# Side-chain swaps in a minibinder against a DUF2294 protein

The target was a DUF2294 domain-containing protein from Solirubrobacterales, possibly just one domain of it.

Target sequence: MRSAISQAIVRIHAEYYGKGATQAKTYVWDNLVVTVLRDVLTVAERTLIEVDRADTVRDVRAKFQFSLEPTFRAAVERLTGRRVHSFMSQVDPGNGCGVEVFVLEPLAQGNDDDGPAAA

Starting binder sequence: MKFKELLKSLSVDDAVDLFYSKDKKELAYYAEKVLKKLVKKHGDSKELKKAFKKFYKILLKQFQ

In silico complex, binder last:
């Protein structure tokens, strides 16, 4: 499940941002799903950073992710079998890292609340 | 207009359109739109067109 989520998120990045990530790691903790990605910036985005416009890259990514939210939600809902309540996305242009955060709807009953598991 | 000045002047909206075009056809559409804006704002010059052509080549790399 976690590996499948990472692969799906990397494919979305490759298809819609024009570059996937070289590394992706997904953590699952009850209703929280977090995918951390490395090396997410395109050549065009790095070119803006070179002219001291890293904040603009952050704004550009944030604006575009609104159009991608349904795509991200659908991938995670399909792979988890659970509804996504909230989606949050951010990039750190200084380090070329990205994060996708999904808050799933809680289960109807109590469930084990374990910490994030390793890969 | 120098290449660095062009990049510094790029709006967030224009950057989204240019950076995340689905294919070369969509990129060409937005590139023409942005170039027309720049010509209107800064004047039609060989320097502007040269800088924009350099930028366009960088944008095209996403489809290779």
């Amino acid at each position: 499940m976690r590996s499948a989520i990472s692969q799906a998120i990397v494919r979305i990045h490759a298809e819609y941002y024009g570059k996937g990530a070289t590394q992706a790691k997904t953590y699952v903790w009850d209703n929280l799903v977090v995918t951390v990605l490395r090396d997410v910036l395109t050549v065009a985005e790095r070119t803006l950073i070179e002219v001291d416009r890293a904040d603009t890259v952050r704004d550009v990514r944030a604006k575009f992710q609104f159009s991608l939210e349904p795509t991200f939600r659908a991938a995670v809902e399909r792979l988890t079998g659970r509804r996504v309540h909230s989606f949050m996305s951010q990039v750190d242009p200084g380090n070329g890292c990205g994060v996708e955060v999904f808050v799933l709807e809680p289960l109807a009953q109590g469930n084990d609340d374990d910490g994030p598991a390793a890969a | 207009m120098k290449f660095k000045e062009l990049l510094k002047s790029l709006s967030v909206d224009d950057a989204v359109d240019l950076f995340y075009s689905k294919d070369k056809k969509e990129l060409a559409y937005y590139a023409e739109k942005v170039l027309k804006k720049l010509v209107k704002k800064h004047g039609d010059s060989k320097e502007l067109k040269k800088a924009f052509k350099k930028f366009y080549k960088i944008l095209l790399k996403q489809f290779q």

All structures here were modelled, and every effect on binding is a prediction rather than a measurement.

## Step 1: Gln62Lys

Swapping Gln62 for lysine in the binder's fourth helix ranked better than the start and was kept. The glutamine had only grazed target Gly18, whereas the lysine settled against that loop residue, perhaps through its longer reach. Binder Leu7 also picked up target Thr47.

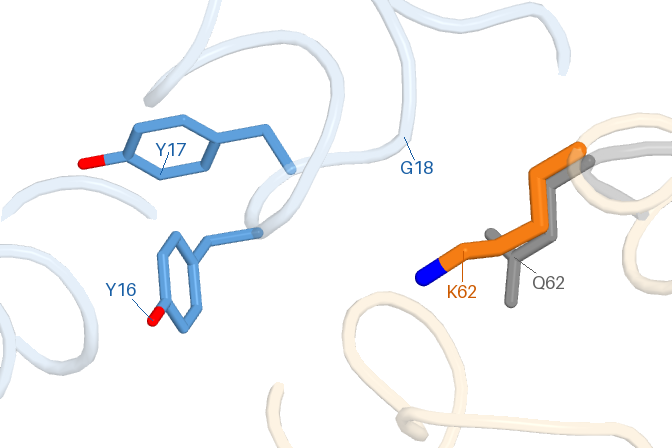
Gln62Lys beside target Tyr16, Tyr17 and Gly18, with the old side chain gray, the new one orange and target residues blue. Throughout, dashed lines are the polar contacts of just the one model drawn; a bond that most other predictions lack is treated as absent in the text.

## Step 2: Phe19Leu and Leu35Tyr

Together, Phe19Leu in helix 2 and Leu35Tyr in helix 3 came out ahead in the prediction, and both were carried forward. Leu19 kept the phenylalanine's contacts with target Ala44, Glu45 and Leu48 and added Val60, although binder Leu7 and Lys8 let go of target Thr47 and Val51, respectively. Neither residue at position 35 engaged the target steadily, so a better fit at 19 seemed the likelier cause, but the swaps were never separated.

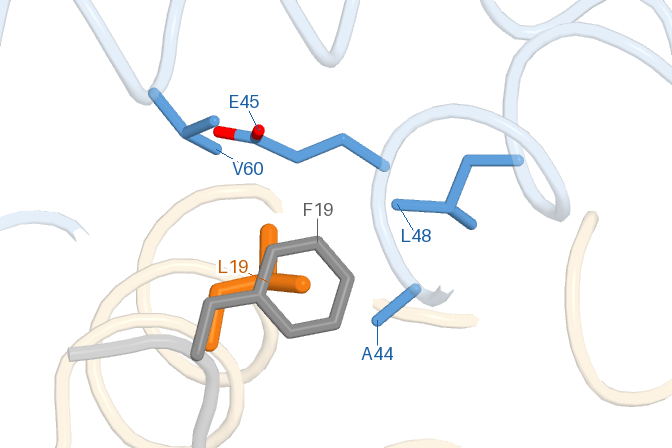
Phe19Leu among target Ala44, Glu45, Leu48 and Val60.

## Step 3: Val16Ile

Val16Ile, in helix 2, ranked about level with the best design so far and was not kept. Isoleucine lay against target Val60 and Lys63 as valine had, so its extra carbon found no new partner. Nearby, binder Val12 lost target Asp59, and binder Leu19 lost Val60.

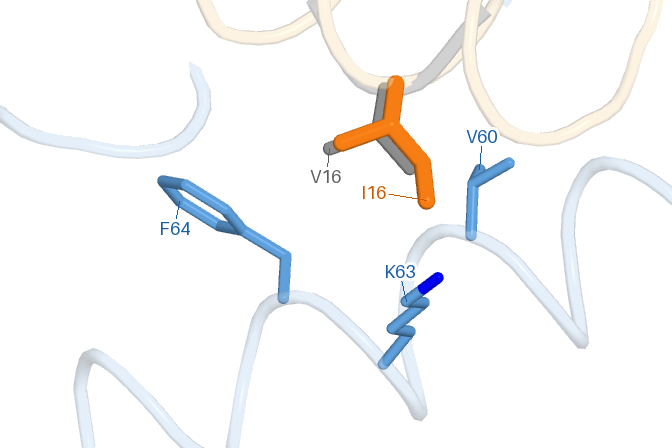
Val16Ile with target Val60, Lys63 and Phe64.

## Step 4: Tyr20Phe and Leu27Asp

The pairing of Tyr20Phe in helix 2 with Leu27Asp in helix 3 was expected to hurt and was dropped. Phenylalanine preserved the ring's packing but, lacking the hydroxyl, gave up hydrogen bonds to target Glu45 and Arg61. That loss was a plausible cause, though Asp27, which had no stable target contact, might also have unsettled the binder's fold.

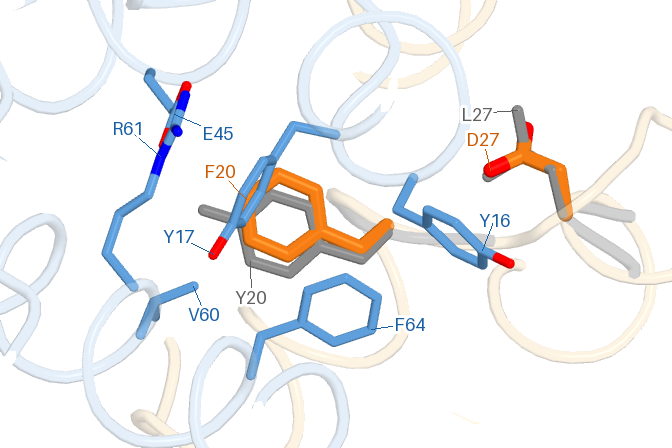
Tyr20Phe and Leu27Asp, shown with target Tyr17, Glu45, Val60, Arg61 and Phe64.

## Step 5: Ala15Leu

With Ala15Leu in helix 2, the binder ranked better and became the best design so far. Alanine had scarcely reached target Val60, while leucine extended to target Leu48, probably filling spare hydrophobic space. Binder Val16 also gained contact with target Phe64.

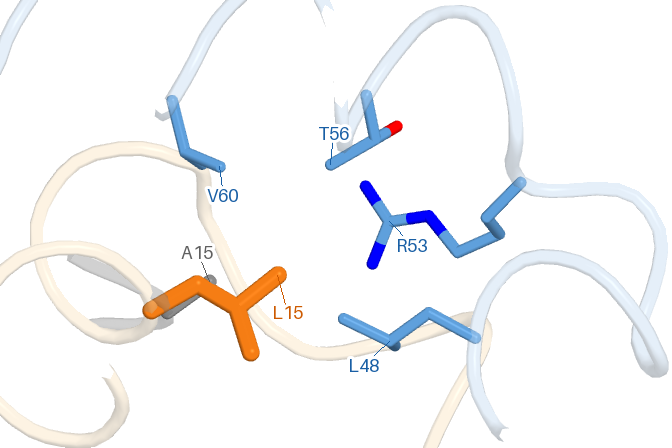
Ala15Leu near target Leu48, Arg53, Thr56 and Val60.

## Step 6: Leu15Phe

At the same position, Leu15Phe came out far behind in the prediction, so leucine stayed. The ring held target Leu48 and added Thr56, but binder Leu19 lost both Leu48 and Val60 on the target. The bulkier residue apparently crowded out its neighbor one helical turn away.

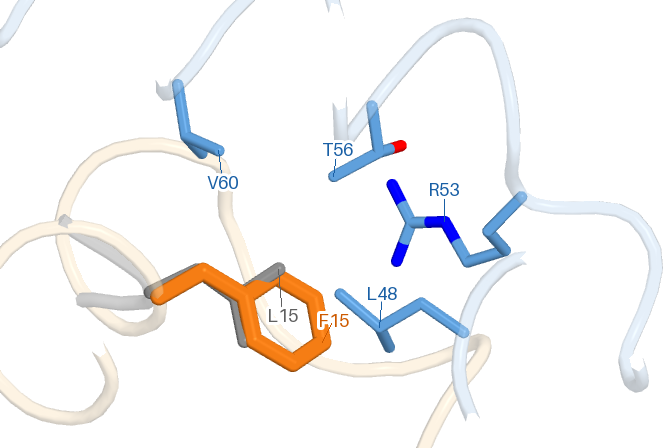
Leu15Phe with target Leu48, Arg53, Thr56 and Val60.

## Step 7: Lys61His

Lys61His in helix 4 left the ranking essentially unchanged and was not adopted. Both side chains rested on target Val43, suggesting that this contact did not depend on lysine's charge or shape.

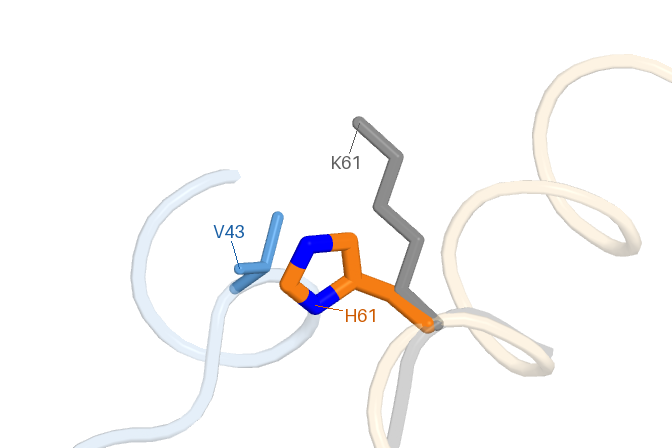
Lys61His beside target Val43.

## Step 8: Leu7Phe and Lys8Phe

Two swaps in helix 1, Leu7Phe and Lys8Phe, ranked far worse and were discarded. Phe7 kept the leucine's contacts, but position 8 traded its backbone hydrogen bond to target Arg53 for packing against it. Binder Leu10 lost its own bond to that arginine, while binder Leu15 and Leu19 lost target Leu48 and Glu45, respectively. The rings may have distorted the end of the helix, outweighing new contacts made by binder Phe3 and Ile58.

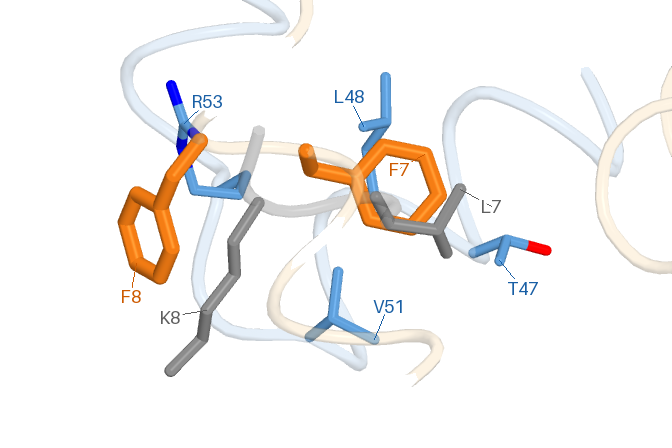
Leu7Phe and Lys8Phe near target Thr47, Leu48, Val51 and Arg53.

## Step 9: Tyr20His

Tyr20His was expected to hurt badly, and tyrosine remained. Histidine still touched target Val60 and Phe64 and hydrogen-bonded to the Val60 backbone, but it lost the packing on target Tyr17 and Glu45 and the bonds to Glu45 and Arg61. The smaller ring was presumably too short to reach the tyrosine's polar partners.

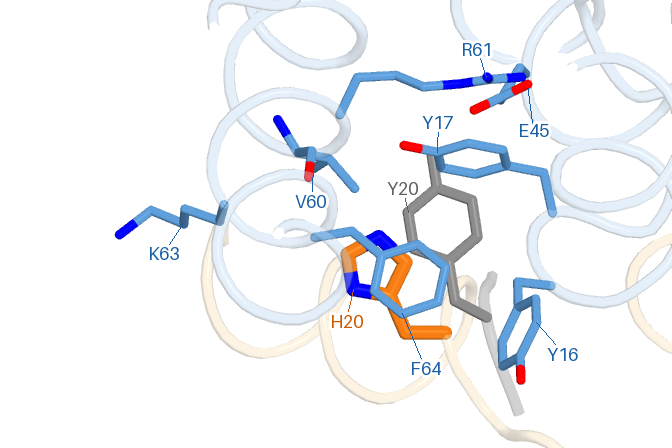
Tyr20His among target Tyr17, Glu45, Val60, Arg61 and Phe64.

## Step 10: Leu7Phe and Asp13His

Combining Leu7Phe with Asp13His, in helix 2, put the design far behind in the prediction, and neither swap was kept. His13 made no lasting contact to replace the aspartate's salt bridge with target Lys63. Phe7 retained its position's contacts, but the backbones of binder Lys8 and Leu10 released target Arg53. Both polar losses could have contributed.

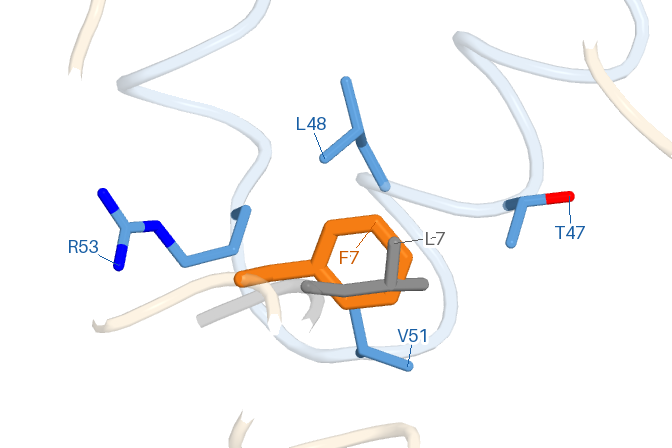
Leu7Phe with target Thr47, Leu48, Val51 and Arg53.

## Step 11: Phe3Leu and Ile58Phe

Phe3Leu in helix 1 and Ile58Phe in helix 4 together ranked far worse and were set aside. Leu3 no longer reached target Thr47, which Phe58 now touched along with Val43 and Ala44. Other contacts formed too, yet binder Leu19 came off target Leu48. Disturbed central packing may have been the cost, though neither swap could be blamed alone.

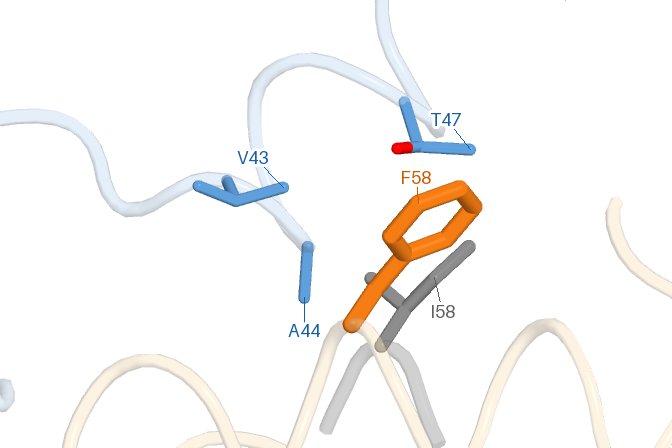
Ile58Phe beside target Val43, Ala44 and Thr47.

## Step 12: Leu15Tyr

The prediction placed Leu15Tyr far behind the best design so far, which stood. Tyrosine spread across target Leu48, Thr56 and Val60, while binder Leu19 again lost Leu48 and Val60, and binder Leu10 lost its bond to target Arg53. As with phenylalanine, an aromatic ring seemed too large to share this space.

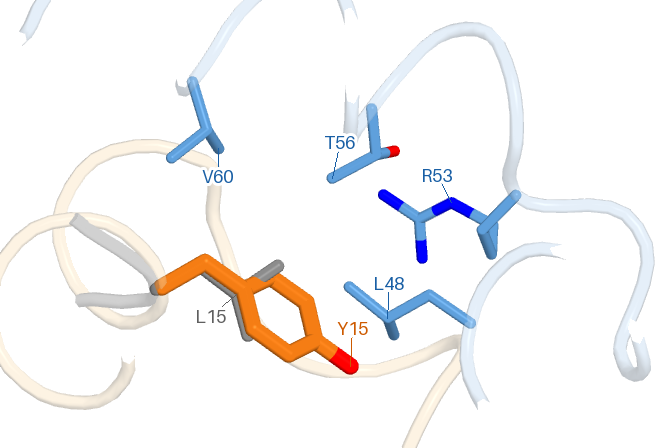
Leu15Tyr near target Leu48, Arg53, Thr56 and Val60.

## Step 13: Tyr20Asp and Ile58Arg

Introducing charges with Tyr20Asp and Ile58Arg was expected to hurt severely, and the pair was dropped. The binder adopted a different pose, with Asp20 forming a salt bridge to target Lys25 and lying against Tyr27, and Arg58 only brushing target Trp29, Asn31 and Leu32. Replacing two packing residues with charged ones probably left too little to hold the original arrangement.

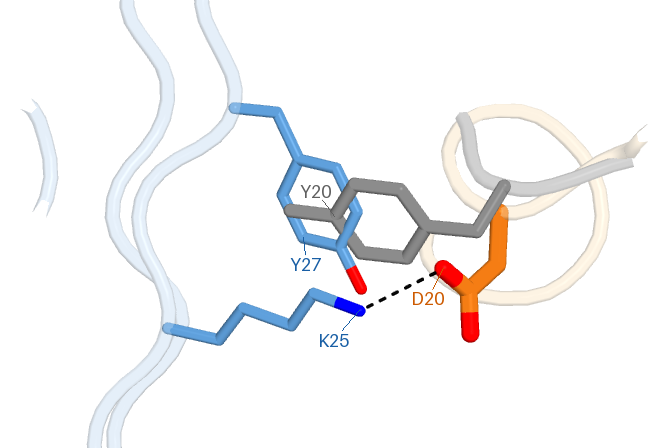
Tyr20Asp with target Lys25 and Tyr27, the old binder superimposed on the new pose.

## Step 14: Leu7Phe

On its own, Leu7Phe ranked worse and was not kept. The ring still covered target Leu48 and Val51, but the backbone bonds from binder residues 7, 8 and 10 to target Arg53 vanished, and binder Leu15 lost Leu48. Every design carrying Phe7 lost the bonds at 8 and 10, suggesting that leucine let this turn sit properly against the arginine. The larger drops in steps 8 and 10 implied added costs from Lys8Phe and Asp13His.

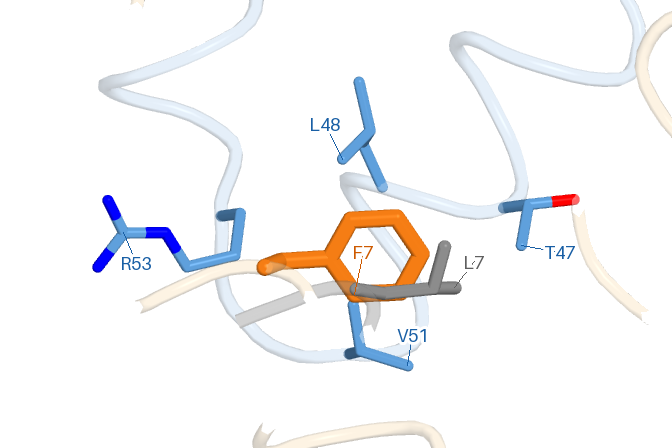
Leu7Phe beside target Thr47, Leu48, Val51 and Arg53.

## Step 15: Val16Leu

Val16Leu was expected neither to help nor to hurt, so valine stayed. Leucine met the same target residues, Val60, Lys63 and Phe64, while binder Leu19 slipped off Val60. Taken with the isoleucine result, this pointed to a position tolerant of different branched aliphatic side chains.

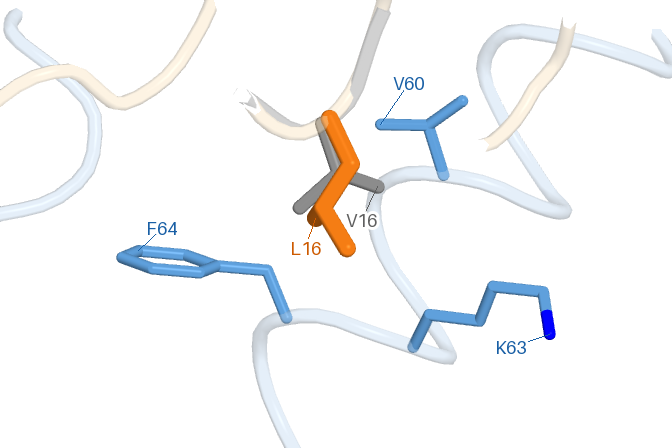
Val16Leu with target Val60, Lys63 and Phe64.

## Step 16: Asp13Leu

Asp13Leu came out behind in the prediction and was discarded. Leucine could lean on target Lys63 but could not pair with its charge, so the salt bridge appeared to be worth more than nonpolar contact here.

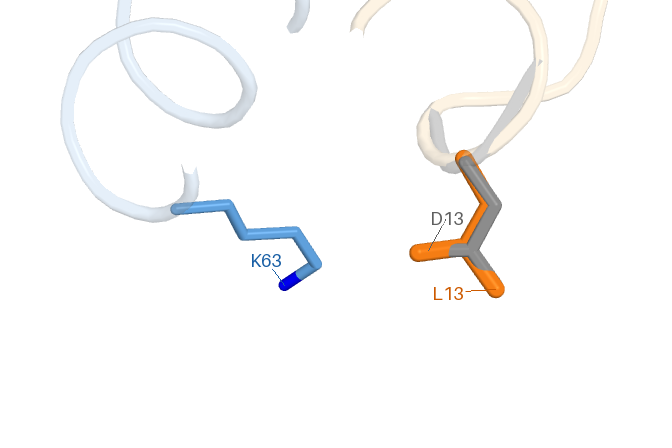
Asp13Leu next to target Lys63.

## Step 17: Lys61Gly

Removing a side chain with Lys61Gly ranked about the same, and lysine was retained. The contact with target Val43 disappeared, which suggested that it had contributed little.

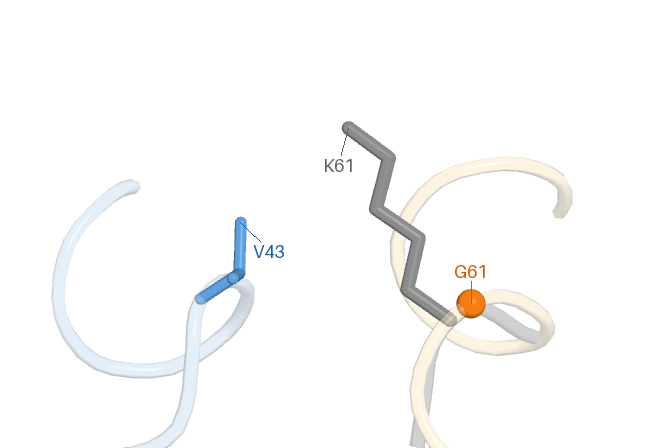
Lys61Gly near target Val43.

## The final design: Ala15Leu, Phe19Leu, Leu35Tyr and Gln62Lys

The overall best was the design from step 5. It ranked far better than the start, and its interface was predicted with confidence.

Final binder sequence: MKFKELLKSLSVDDLVDLLYSKDKKELAYYAEKVYKKLVKKHGDSKELKKAFKKFYKILLKKFQ

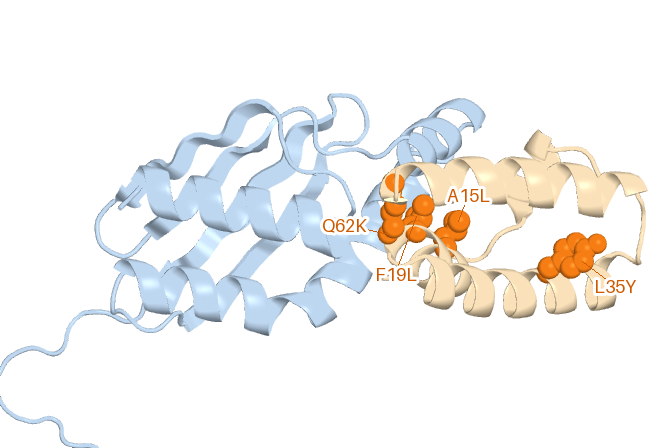
The final complex, with the target pale blue, the binder pale orange and the side chains that differ from the start as orange spheres.

## What this target wants from a binder

The predictions favored aliphatic side chains on binder helix 2 against the hydrophobic surface around target Leu48 and Val60. That meant leucine at 15, leucine at 19 (tested only alongside Leu35Tyr), and valine, isoleucine or leucine at 16. At 15, alanine seemed too small and aromatic rings too large.

Around that patch, they favored three polar anchors: binder Tyr20 bonded to target Glu45 and Arg61, binder Asp13 paired with target Lys63, and the binder backbone at 7, 8 and 10 bonded to target Arg53, with leucine at 7. In helix 4, lysine was preferred to glutamine at 62, while position 61 was permissive.

The swaps to avoid, by these predictions, were those that put rings at 7 or 15, replaced Tyr20 or removed the charge at 13. Phe3, Lys8 and Ile58 also looked safer left alone, though each was changed only in a double swap. Added bulk generally did not pay when it cost neighboring residues their contacts.